Client: What surface does my minibinder cover on this ubiquinone biosynthesis O-methyltransferase from Planctomycetia?

The target sequence: MMLHRPPVPDATDAPRPAVAWEDAACPLCGREEHALLLEAPDPLPPNGTGLRFAVVRCETCGLTYTNPRPTPRTIARFYPSDYAPHRRPRKMRESRPARPLTSRLLGRPCGERRGDLPWPGTGRLLDFGCGGGAFLKRMADRGWDVTGLDSAVETGRAVQEELGLRVLAGSLPHPDLAPCSFEVVTMWHSLEHVHRPLDVLREAFRLLVPGGKLVVACPNIESLPFYWFGSDWFGLDLPRHLTHFTPKTLRSALETAGYRVERVQQLRHSDWLRSSARLAARTRGGFAAKALTWKPAARAVAWLCYAAGMSDCMMAVAGRP

The starting binder: MKDLSDLDFDEWAALRDPDYDPDENFSDLSDEEMAALARFLRFIFGPEMGDFAADEFERLRRR

Modelled complex:
């Protein structure tokens, strides 16, 4: 842990809760000049603190990030024990086998609901922020040599004990991980949670073999759902999300860390629309918000956001040359 | 080693989230539900865009 003793709180007499705060420079370019974009509370009720968090935009490079923010030492307090990304899988679905080429070309379902493993080979895979281990388990069942890494120590221990998978506690860099040890590193909704995303990306680069790939999925703040829901947008998730990427700033972060970005693609996520709609219905009301809690409406609108290139979720593939 | 550039992003997302269905086509909607969806789309996006979207989703539904 790299946290130094925090500075004395400012001279106001307002009490600070049991959270240590820091002012961060832009996580991408290191400049300090920023403009306020919005303020919002933590949407998760058990936090109970009444704190509000600011989202700012760097005036130099345009990256959006949470600032001021909880320090690495104290941010764990904002992760309730039932935080959904950390939950163990309640059901494990087996992936279906790859569809035959003719089925894929003709577009017909052949009894399988979706494509199988998009990666026909095997190798060494590191899942950064592995959570409850569902992805690790599916990849291990397909013959991958998997390693998970998660800062939530209890979550990682449970994955290892209950699923029999190797999970390390901590973040990147990690003393037990050697350079050039992985063909694939994945970051499924984890990069936005780290305090120093460039350091994490550079370490993942070092861990990949030459020709190895990083796969990152994260929220897209340049999205129609963010424009509609603002502070009620599910992808905001303050203060756990510290960096709020767009396709452009995600590409820039990857390139700055030395990757060749091969693809950035939109992902449909109708459940995020429903979650945003539920929050907006509680905070503002309104017919449109209530209507988007209806599953078919959310699916249609998510599809339309995707068609417009402005989905609230995205995925990038980047290679180590 | 396999080239990740050939990966279908929807297939990777499905591996991460078992409830994600990249082939979703609305076939689980009844005629009444589809009509209600069409009215919603018309209300939100107006008669031109809303009706166009509803027609596209009906085509997906019938597949």
């Amino acid at each position: 842990m790299m946290l130094h003793r925090p500075p004395v709180p400012d001279a106001t007499d307002a009490p600070r809760p049991a959270v240590a705060w820091e002012d961060a420079a832009c996580p991408l370019c290191g400049r300090e000049e920023h403009a306020l974009l919005l303020e919002a509370p933590d949407p998760l009720p058990p936090n109970g603190t009444g704190l509000r968090f600011a989202v700012v935009r760097c005036e130099t490079c345009g990256l959006t990030y949470t600032n001021p923010r909880p320090t690495p030492r104290t941010i764990a307090r904002f992760y309730p024990s039932d935080y959904a990304p950390h939950r163990r899988p309640r059901k494990m679905r087996e992936s279906r086998p790859a569809r035959p080429l003719t089925s894929r070309l003709l577009g017909r379902p052949c009894g399988e609901r979706r494509g199988d493993l998009p990666w026909p080979g095997t190798g060494r895979l590191l899942d950064f922020g592995c959570g409850g281990g569902a992805f690790l388990k599916r990849m291990a069942d397909r013959g991958w040599d998997v390693t998970g890494l998660d800062s939530a120590v209890e979550t990682g221990r449970a994955v290892q004990e209950e699923l029999g998978l190797r999970v390390l506690a901590g973040s990147l860099p990690h003393p037990d991980l050697a350079p050039c040890s992985f063909e694939v590193v994945t970051m499924w909704h984890s990069l936005e949670h780290v305090h120093r995303p460039l350091d994490v990306l550079r370490e993942a680069f070092r861990l990949l073999v030459p020709g190895g790939k990083l796969v990152v999925a994260c929220p897209n703040i340049e999205s129609l759902p963010f424009y509609w829901f603002g502070s009620d947008w599910f992808g905001l998730d303050l203060p756990r999300h510290l960096t709020h990427f767009t396709p452009k700033t995600l590409r820039s972060a990857l390139e700055t860390a030395g990757y060749r970005v091969e693809r950035v693609q939109q992902l449909r996520h109708s459940d995020w629309l429903r979650s945003s709609a539920r929050l907006a219905a509680r905070t503002r009301g309104g017919f449109a918000a209530k209507a988007l809690t209806w599953k078919p409406a959310a699916r249609a609108v998510a599809w339309l956001c995707y068609a417009a290139g402005m989905s609230d979720c995205m995925m990038a593939v980047a290679g180590r040359p | 080693m396999k080239d990740l550039s050939d990966l279908d992003f929807d297939e990777w997302a499905a591996l991460r989230d078992p409830d994600y269905d990249p082939d979703e086509n609305f076939s689980d909607l009844s005629d009444e539900e589809m009509a209600a969806l069409a009215r919603f789309l018309r209300f939100i996006f107006g008669p031109e865009m809303g009706d166009f979207a509803a027609d596209e989703f009906e085509r997906l539904r019938r597949r």

Consultant: It spans two patches. The binder's opening loop and first helix cover target W119, F135, W188 and the strand around Q265. Its second and third helices lie on a largely hydrophobic stretch from target F287 to L304, while an acidic connecting loop passes target R268 and R299. All the structures and outcomes here are computed, and none has been checked by experiment.

Client: With the start as the parent sequence, what does R to Y at position 16 do?

Consultant: Predicted binding is about the same, so the edit is not kept. The arginine in the first helix rests against target W188, whereas tyrosine finds no lasting partner. The binder shifts and its L60 reaches target W303, which may help offset the lost contacts.

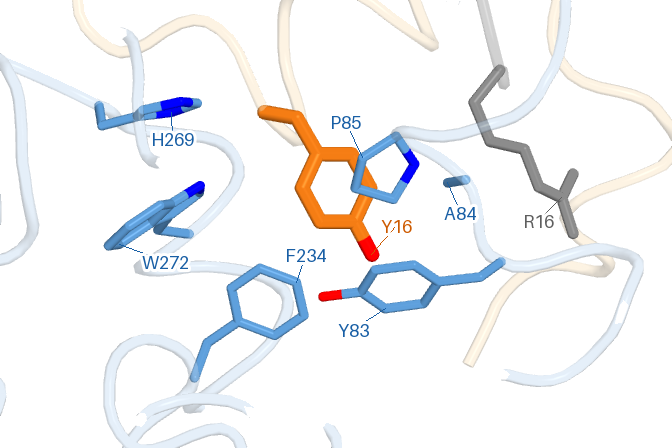
R to Y at position 16, with the old binder overlaid on the new pose, shows the old side chain in gray, the new in orange and target residues including Y83, F234 and W272 in blue. Only one of the repeated predictions is pictured each time, with dashes for its possible hydrogen bonds; some don't hold up in repeat predictions, and the text doesn't count them.

Client: And P to D at position 18 with A to Q at position 36?

Consultant: Again there is little predicted change, and the parent sequence stays. The loop proline only grazes target R138, and aspartate makes no steady contact in the shifted pose. In the second helix, alanine and glutamine both lie against target W294.

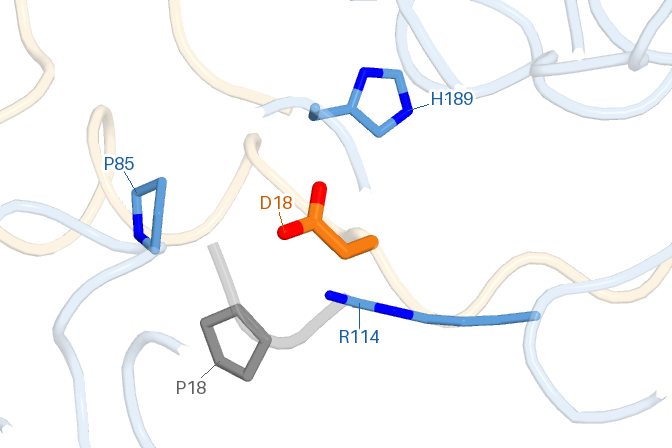
P to D at position 18 appears with target P85, R114 and H189, the old binder overlaid on the new pose.

Client: What about F to A at position 9?

Consultant: That is a large predicted gain, and this variant becomes the parent sequence. Phenylalanine in the first helix touches target V264, Q265, L267 and M315. Alanine still meets Q265 and M315, and a backbone hydrogen bond to Q265 appears as the binder shifts. The bulky ring probably holds the helix too far from the target strand for that bond to form.

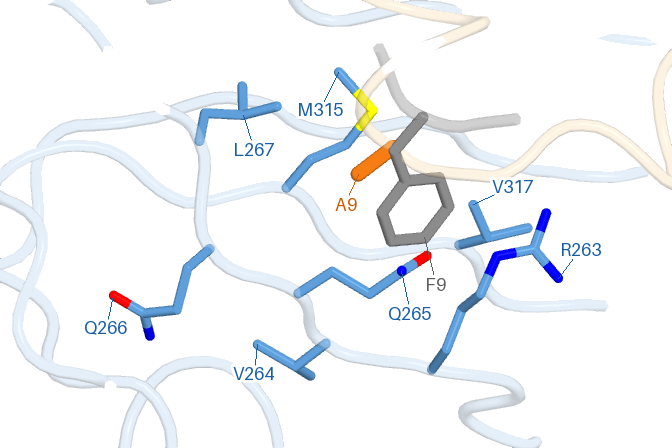
F to A at position 9 is shown among target V264, Q265, L267 and M315.

Client: How does D to E at position 21 fare?

Consultant: It is predicted to bind far worse. The loop aspartate just brushes target R113 and R268, while glutamate settles against R113. The pose shifts, and binder E24 loses its salt bridge to target R299. Since the charge is unchanged, the extra length may be what disturbs the loop.

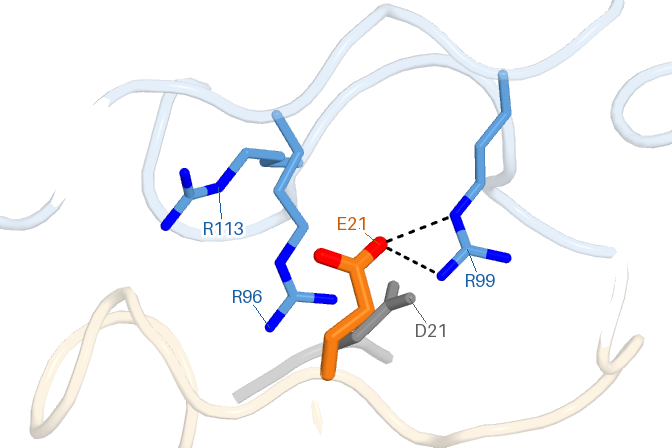
D to E at position 21 is shown with target R96, R99 and R113.

Client: Suppose we pair K to P at position 2 with R to L at position 16?

Consultant: The predicted loss is large. Binder R16 now lies against target F135 and W188 and has a backbone hydrogen bond with R138; leucine keeps none of this. The binder sits differently, with proline against target A308 where lysine had no steady partner. Either edit could be responsible.

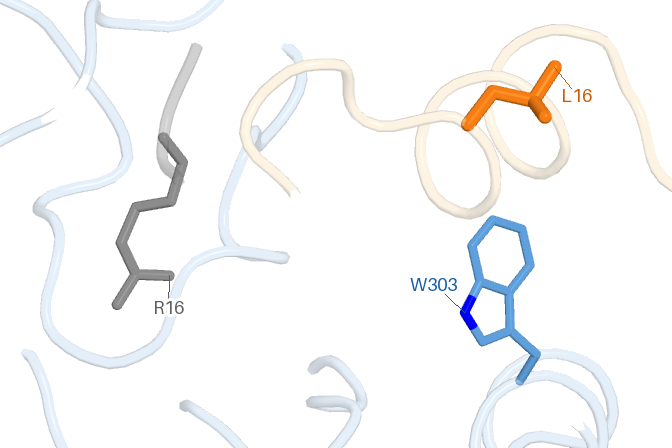
R to L at position 16 appears with target W303, the old binder overlaid on the new pose.

Client: What of A to E at position 36 with F to V at position 40?

Consultant: Together they are predicted to improve binding, and both enter the parent sequence. Position 36 stays against target W294. At 40, also in the second helix, phenylalanine reaches target A291, L292, A297 and V301, while valine meets only W294. Binder L37, I44 and F45 pick up target A297, L292 and V301 respectively. The smaller side chain may let its neighbours close in, though neither edit is isolated here.

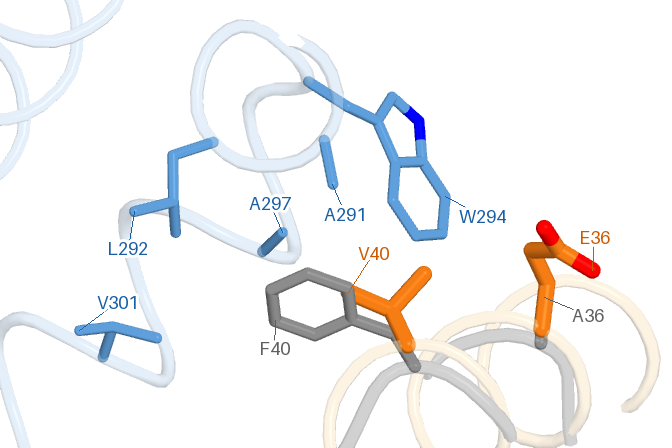
F to V at position 40 and A to E at position 36 are shown with target A291, L292, W294, A297 and V301.

Client: And L to Q at position 4 with D to E at position 21?

Consultant: This variant is predicted to bind much worse, in a different pose. Leucine in the opening loop has a hydrophobic contact with target V184 that polar glutamine lacks. Binder D21 now forms a salt bridge with target R96, but glutamate goes to target R113 and R114 instead. The edit at 21 already fares badly alone, so the share due to position 4 is unclear.

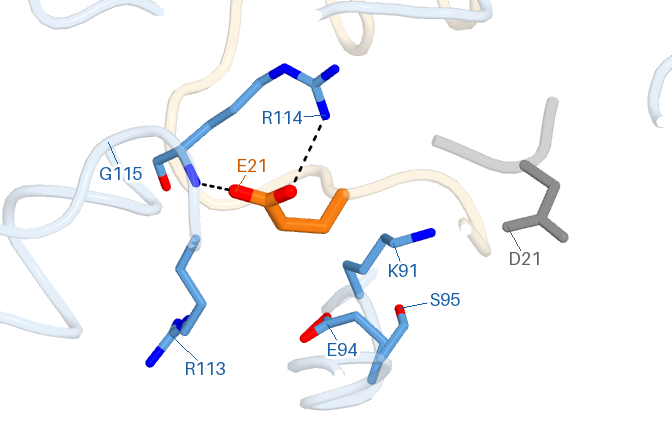
D to E at position 21 appears with target R113, R114 and G115, the old binder overlaid on the new pose.

Client: What happens with D to W at position 21 and L to Y at position 37?

Consultant: They are predicted to impair binding severely. The parent sequence has D21 paired with target R96 and L37 nestled among target W294, A297 and A300. The variant cannot be placed reliably, so there are no new contacts to explain the result.

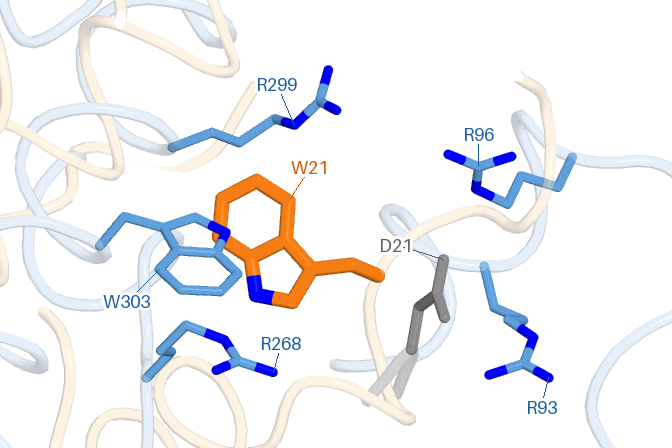
D to W at position 21 appears with target R96, R268 and W303, the variant overlaid on the earlier design's pose.

Client: And D to W at position 21 by itself?

Consultant: That too gives a large predicted loss. The salt bridge to target R96 disappears, and tryptophan meets target W303 in a different binding arrangement. A large neutral ring seems a poor substitute for a short acid in this arginine-rich area.

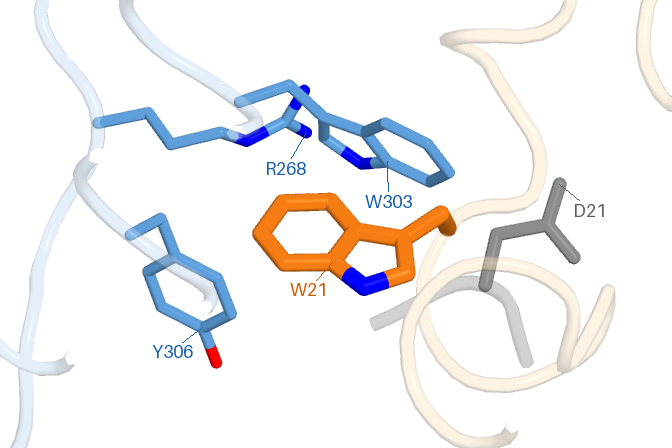
D to W at position 21 appears with target R268, W303 and Y306, the old binder overlaid on the new pose.

Client: How about K to W at position 2 with L to M at position 37?

Consultant: The pair is predicted to bind far worse. Lysine lies by target P120, whereas tryptophan reaches target W228, F229 and L292 in another pose. Methionine keeps leucine's contacts with target W294 and A300 but drops A297. The new aromatic group may draw the binder's tail to another hydrophobic patch, although the two effects cannot be separated.

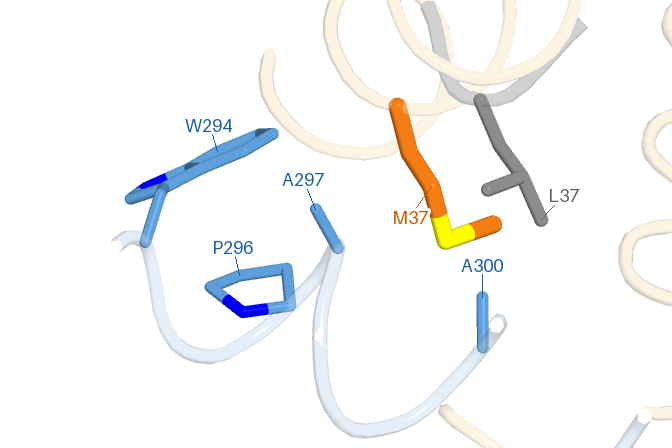
L to M at position 37 is shown with target W294, P296, A297 and A300.

Client: What about S to F at position 5 with E to S at position 24?

Consultant: A large predicted loss follows, and the binder docks differently. Position 5 gives up its backbone hydrogen bond with target R263, and phenylalanine only skims target A134. Serine at 24 still touches target W303 but lacks the charge for glutamate's salt bridge to R299. Losing polar anchors in both loops plausibly unsettles the pose.

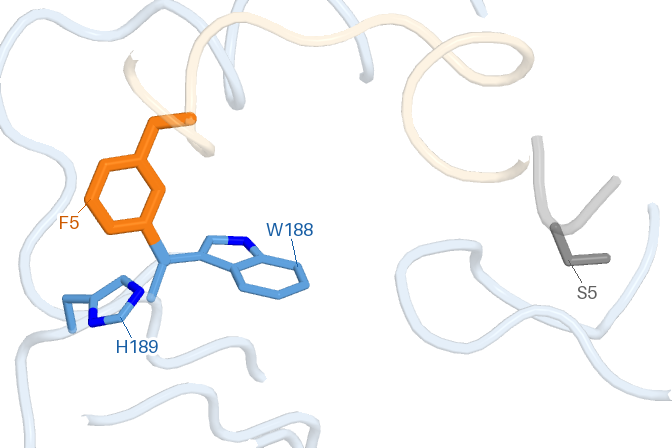
S to F at position 5 appears with target W188 and H189, the old binder overlaid on the new pose.

Client: And if E to S at position 24 comes with R to F at position 16?

Consultant: That combination is predicted to impair binding. Phenylalanine retains arginine's contacts with target F135 and W188, adding H189 and a backbone hydrogen bond with R138. Serine replaces the salt bridge to target R299 with a hydrogen bond. The extra contacts may not repay the removal of the charged groups.

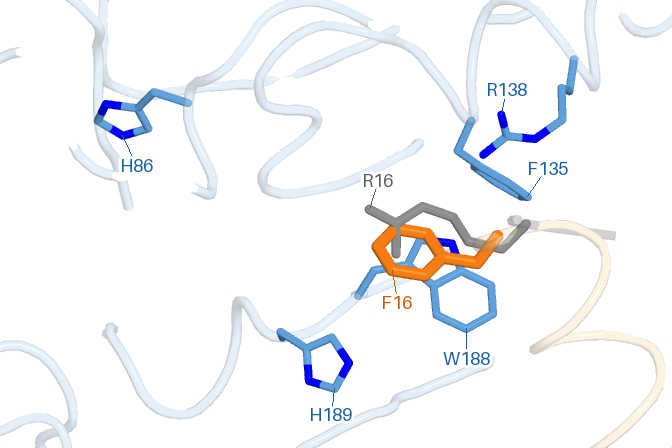
R to F at position 16 is shown with target F135, R138, W188 and H189.

Client: What do E to Q at position 36 and F to I at position 57 give?

Consultant: A predicted gain, so this becomes the parent sequence. Glutamine remains against target W294. In the third helix, isoleucine keeps target A300 and L304 but lets go of W303. Elsewhere, binder Y20 gains a hydrogen bond to the backbone of target R268, and binder I44 reaches target A291. A more compact hydrophobic residue may fit better, but removing the charge at 36 could also matter.

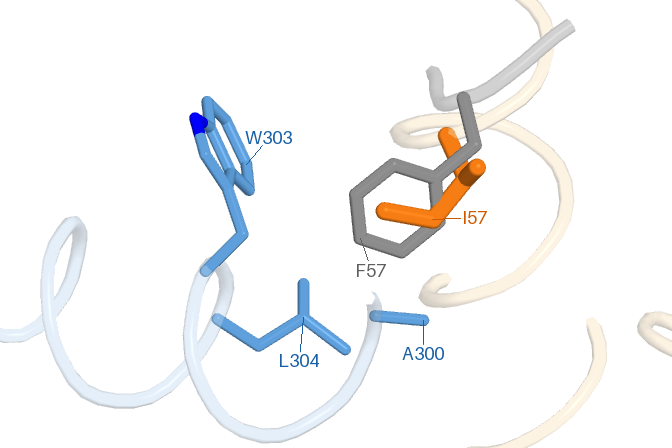
F to I at position 57 is shown with target A300, W303 and L304.

Client: How does D to Y at position 8 compare?

Consultant: It is predicted to bind worse. Just before the first helix, aspartate forms a salt bridge with target R114; tyrosine leans on target Q265 instead. Binder E11, P22 and D23 also lose contacts with R114, suggesting that the aspartate holds this arginine in place for them.

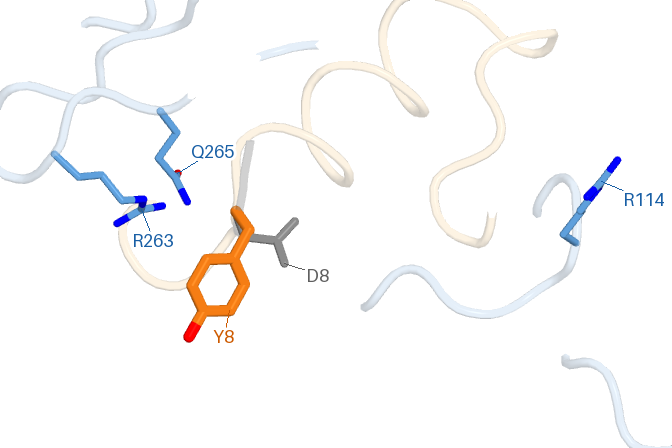
D to Y at position 8 is shown with target R114, R263 and Q265.

Client: And D to E at position 8 with R to E at position 16?

Consultant: The result is a predicted loss, with a shifted pose. Glutamate at 8 keeps the charge but not the bridge to target R114. At 16, the charge reversal leaves target F135, W188 and R138 for glancing contact with P89 and K91. An acid generally suits aromatic faces less well than arginine, though both edits may contribute.

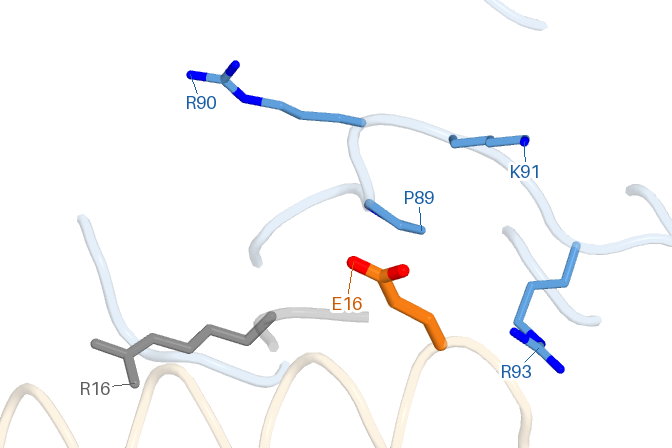
R to E at position 16 appears with target P89, R90, K91 and R93, the old binder overlaid on the new pose.

Client: What about P to W at position 22?

Consultant: This edit is predicted to impair binding. Both residues touch target R114, but the backbone hydrogen bond goes with the proline, as does binder D8's salt bridge to that arginine. Proline's rigidity probably helps shape the loop around it.

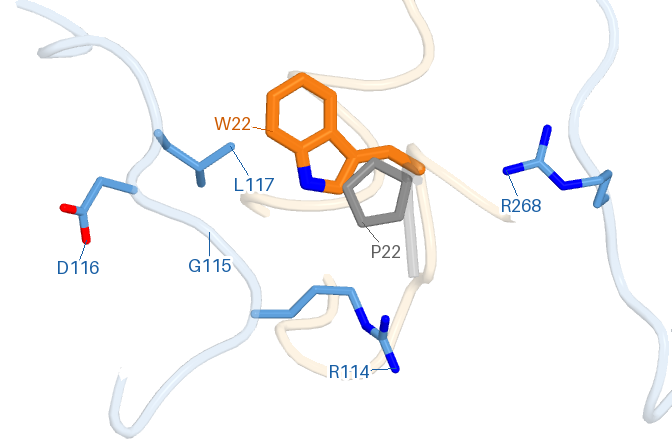
P to W at position 22 is shown with target R114, L117 and R268.

Client: And D to W at position 19 with E to R at position 56?

Consultant: They are predicted to bind much worse. Loop position 19 trades a faint contact with target R96 for one with L267, and position 56 in the third helix loses its light touch on target L304. These marginal contacts hardly explain the outcome. The damage may be indirect, since the binder shifts and loses the links from its L7 and D8 to target R263 and R114.

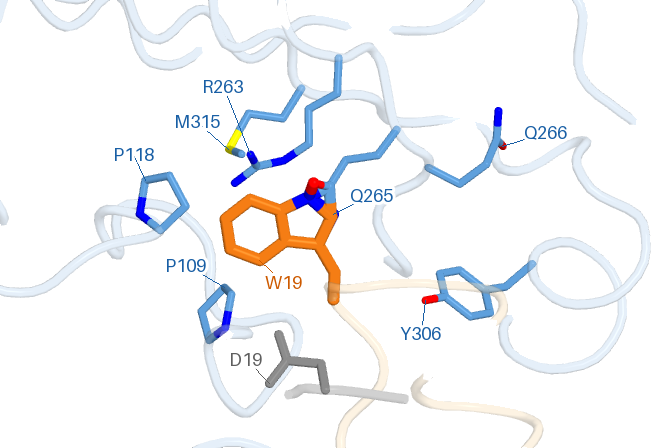
D to W at position 19 appears with target R263, Q265 and Y306, the old binder overlaid on the new pose.

Client: Which design comes out best overall?

Consultant: The one carrying F to A at position 9, A to Q at position 36, F to V at position 40 and F to I at position 57. It is predicted to bind far better than the start, and its interface is modelled with confidence.

Its sequence: MKDLSDLDADEWAALRDPDYDPDENFSDLSDEEMAQLARVLRFIFGPEMGDFAADEIERLRRR

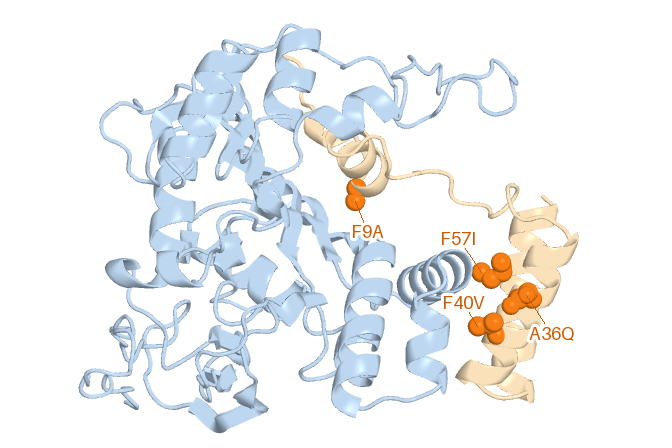
The final complex shows the target in pale blue and the binder in pale orange, with side chains that differ from the start as orange spheres.

Client: So what does this target want from a binder?

Consultant: The predictions favor a small residue at binder position 9, where the backbone bonds to target Q265. Nearby, binder W12, L15 and R16 cover the aromatic patch of target W119, F135 and W188, although tyrosine at 16 is tolerated in the starting design.

On the hydrophobic stretch from target F287 to L304, they favor nonpolar side chains: binder L37, F43, I44 and F45, with the moderately sized V40 and I57. Those last two each arrive alongside an edit at 36, so their individual value is uncertain.

Around the target's arginines, they favor acids and a preserved loop shape: binder D8 and P22 at target R114, binder E24 and D28 at target R299, and a short aspartate at 21. They argue against lengthening that aspartate or putting bulky aromatics at 8, 21 or 22, and they suggest caution with edits that cost the opening loop its backbone hydrogen bonds to target R263.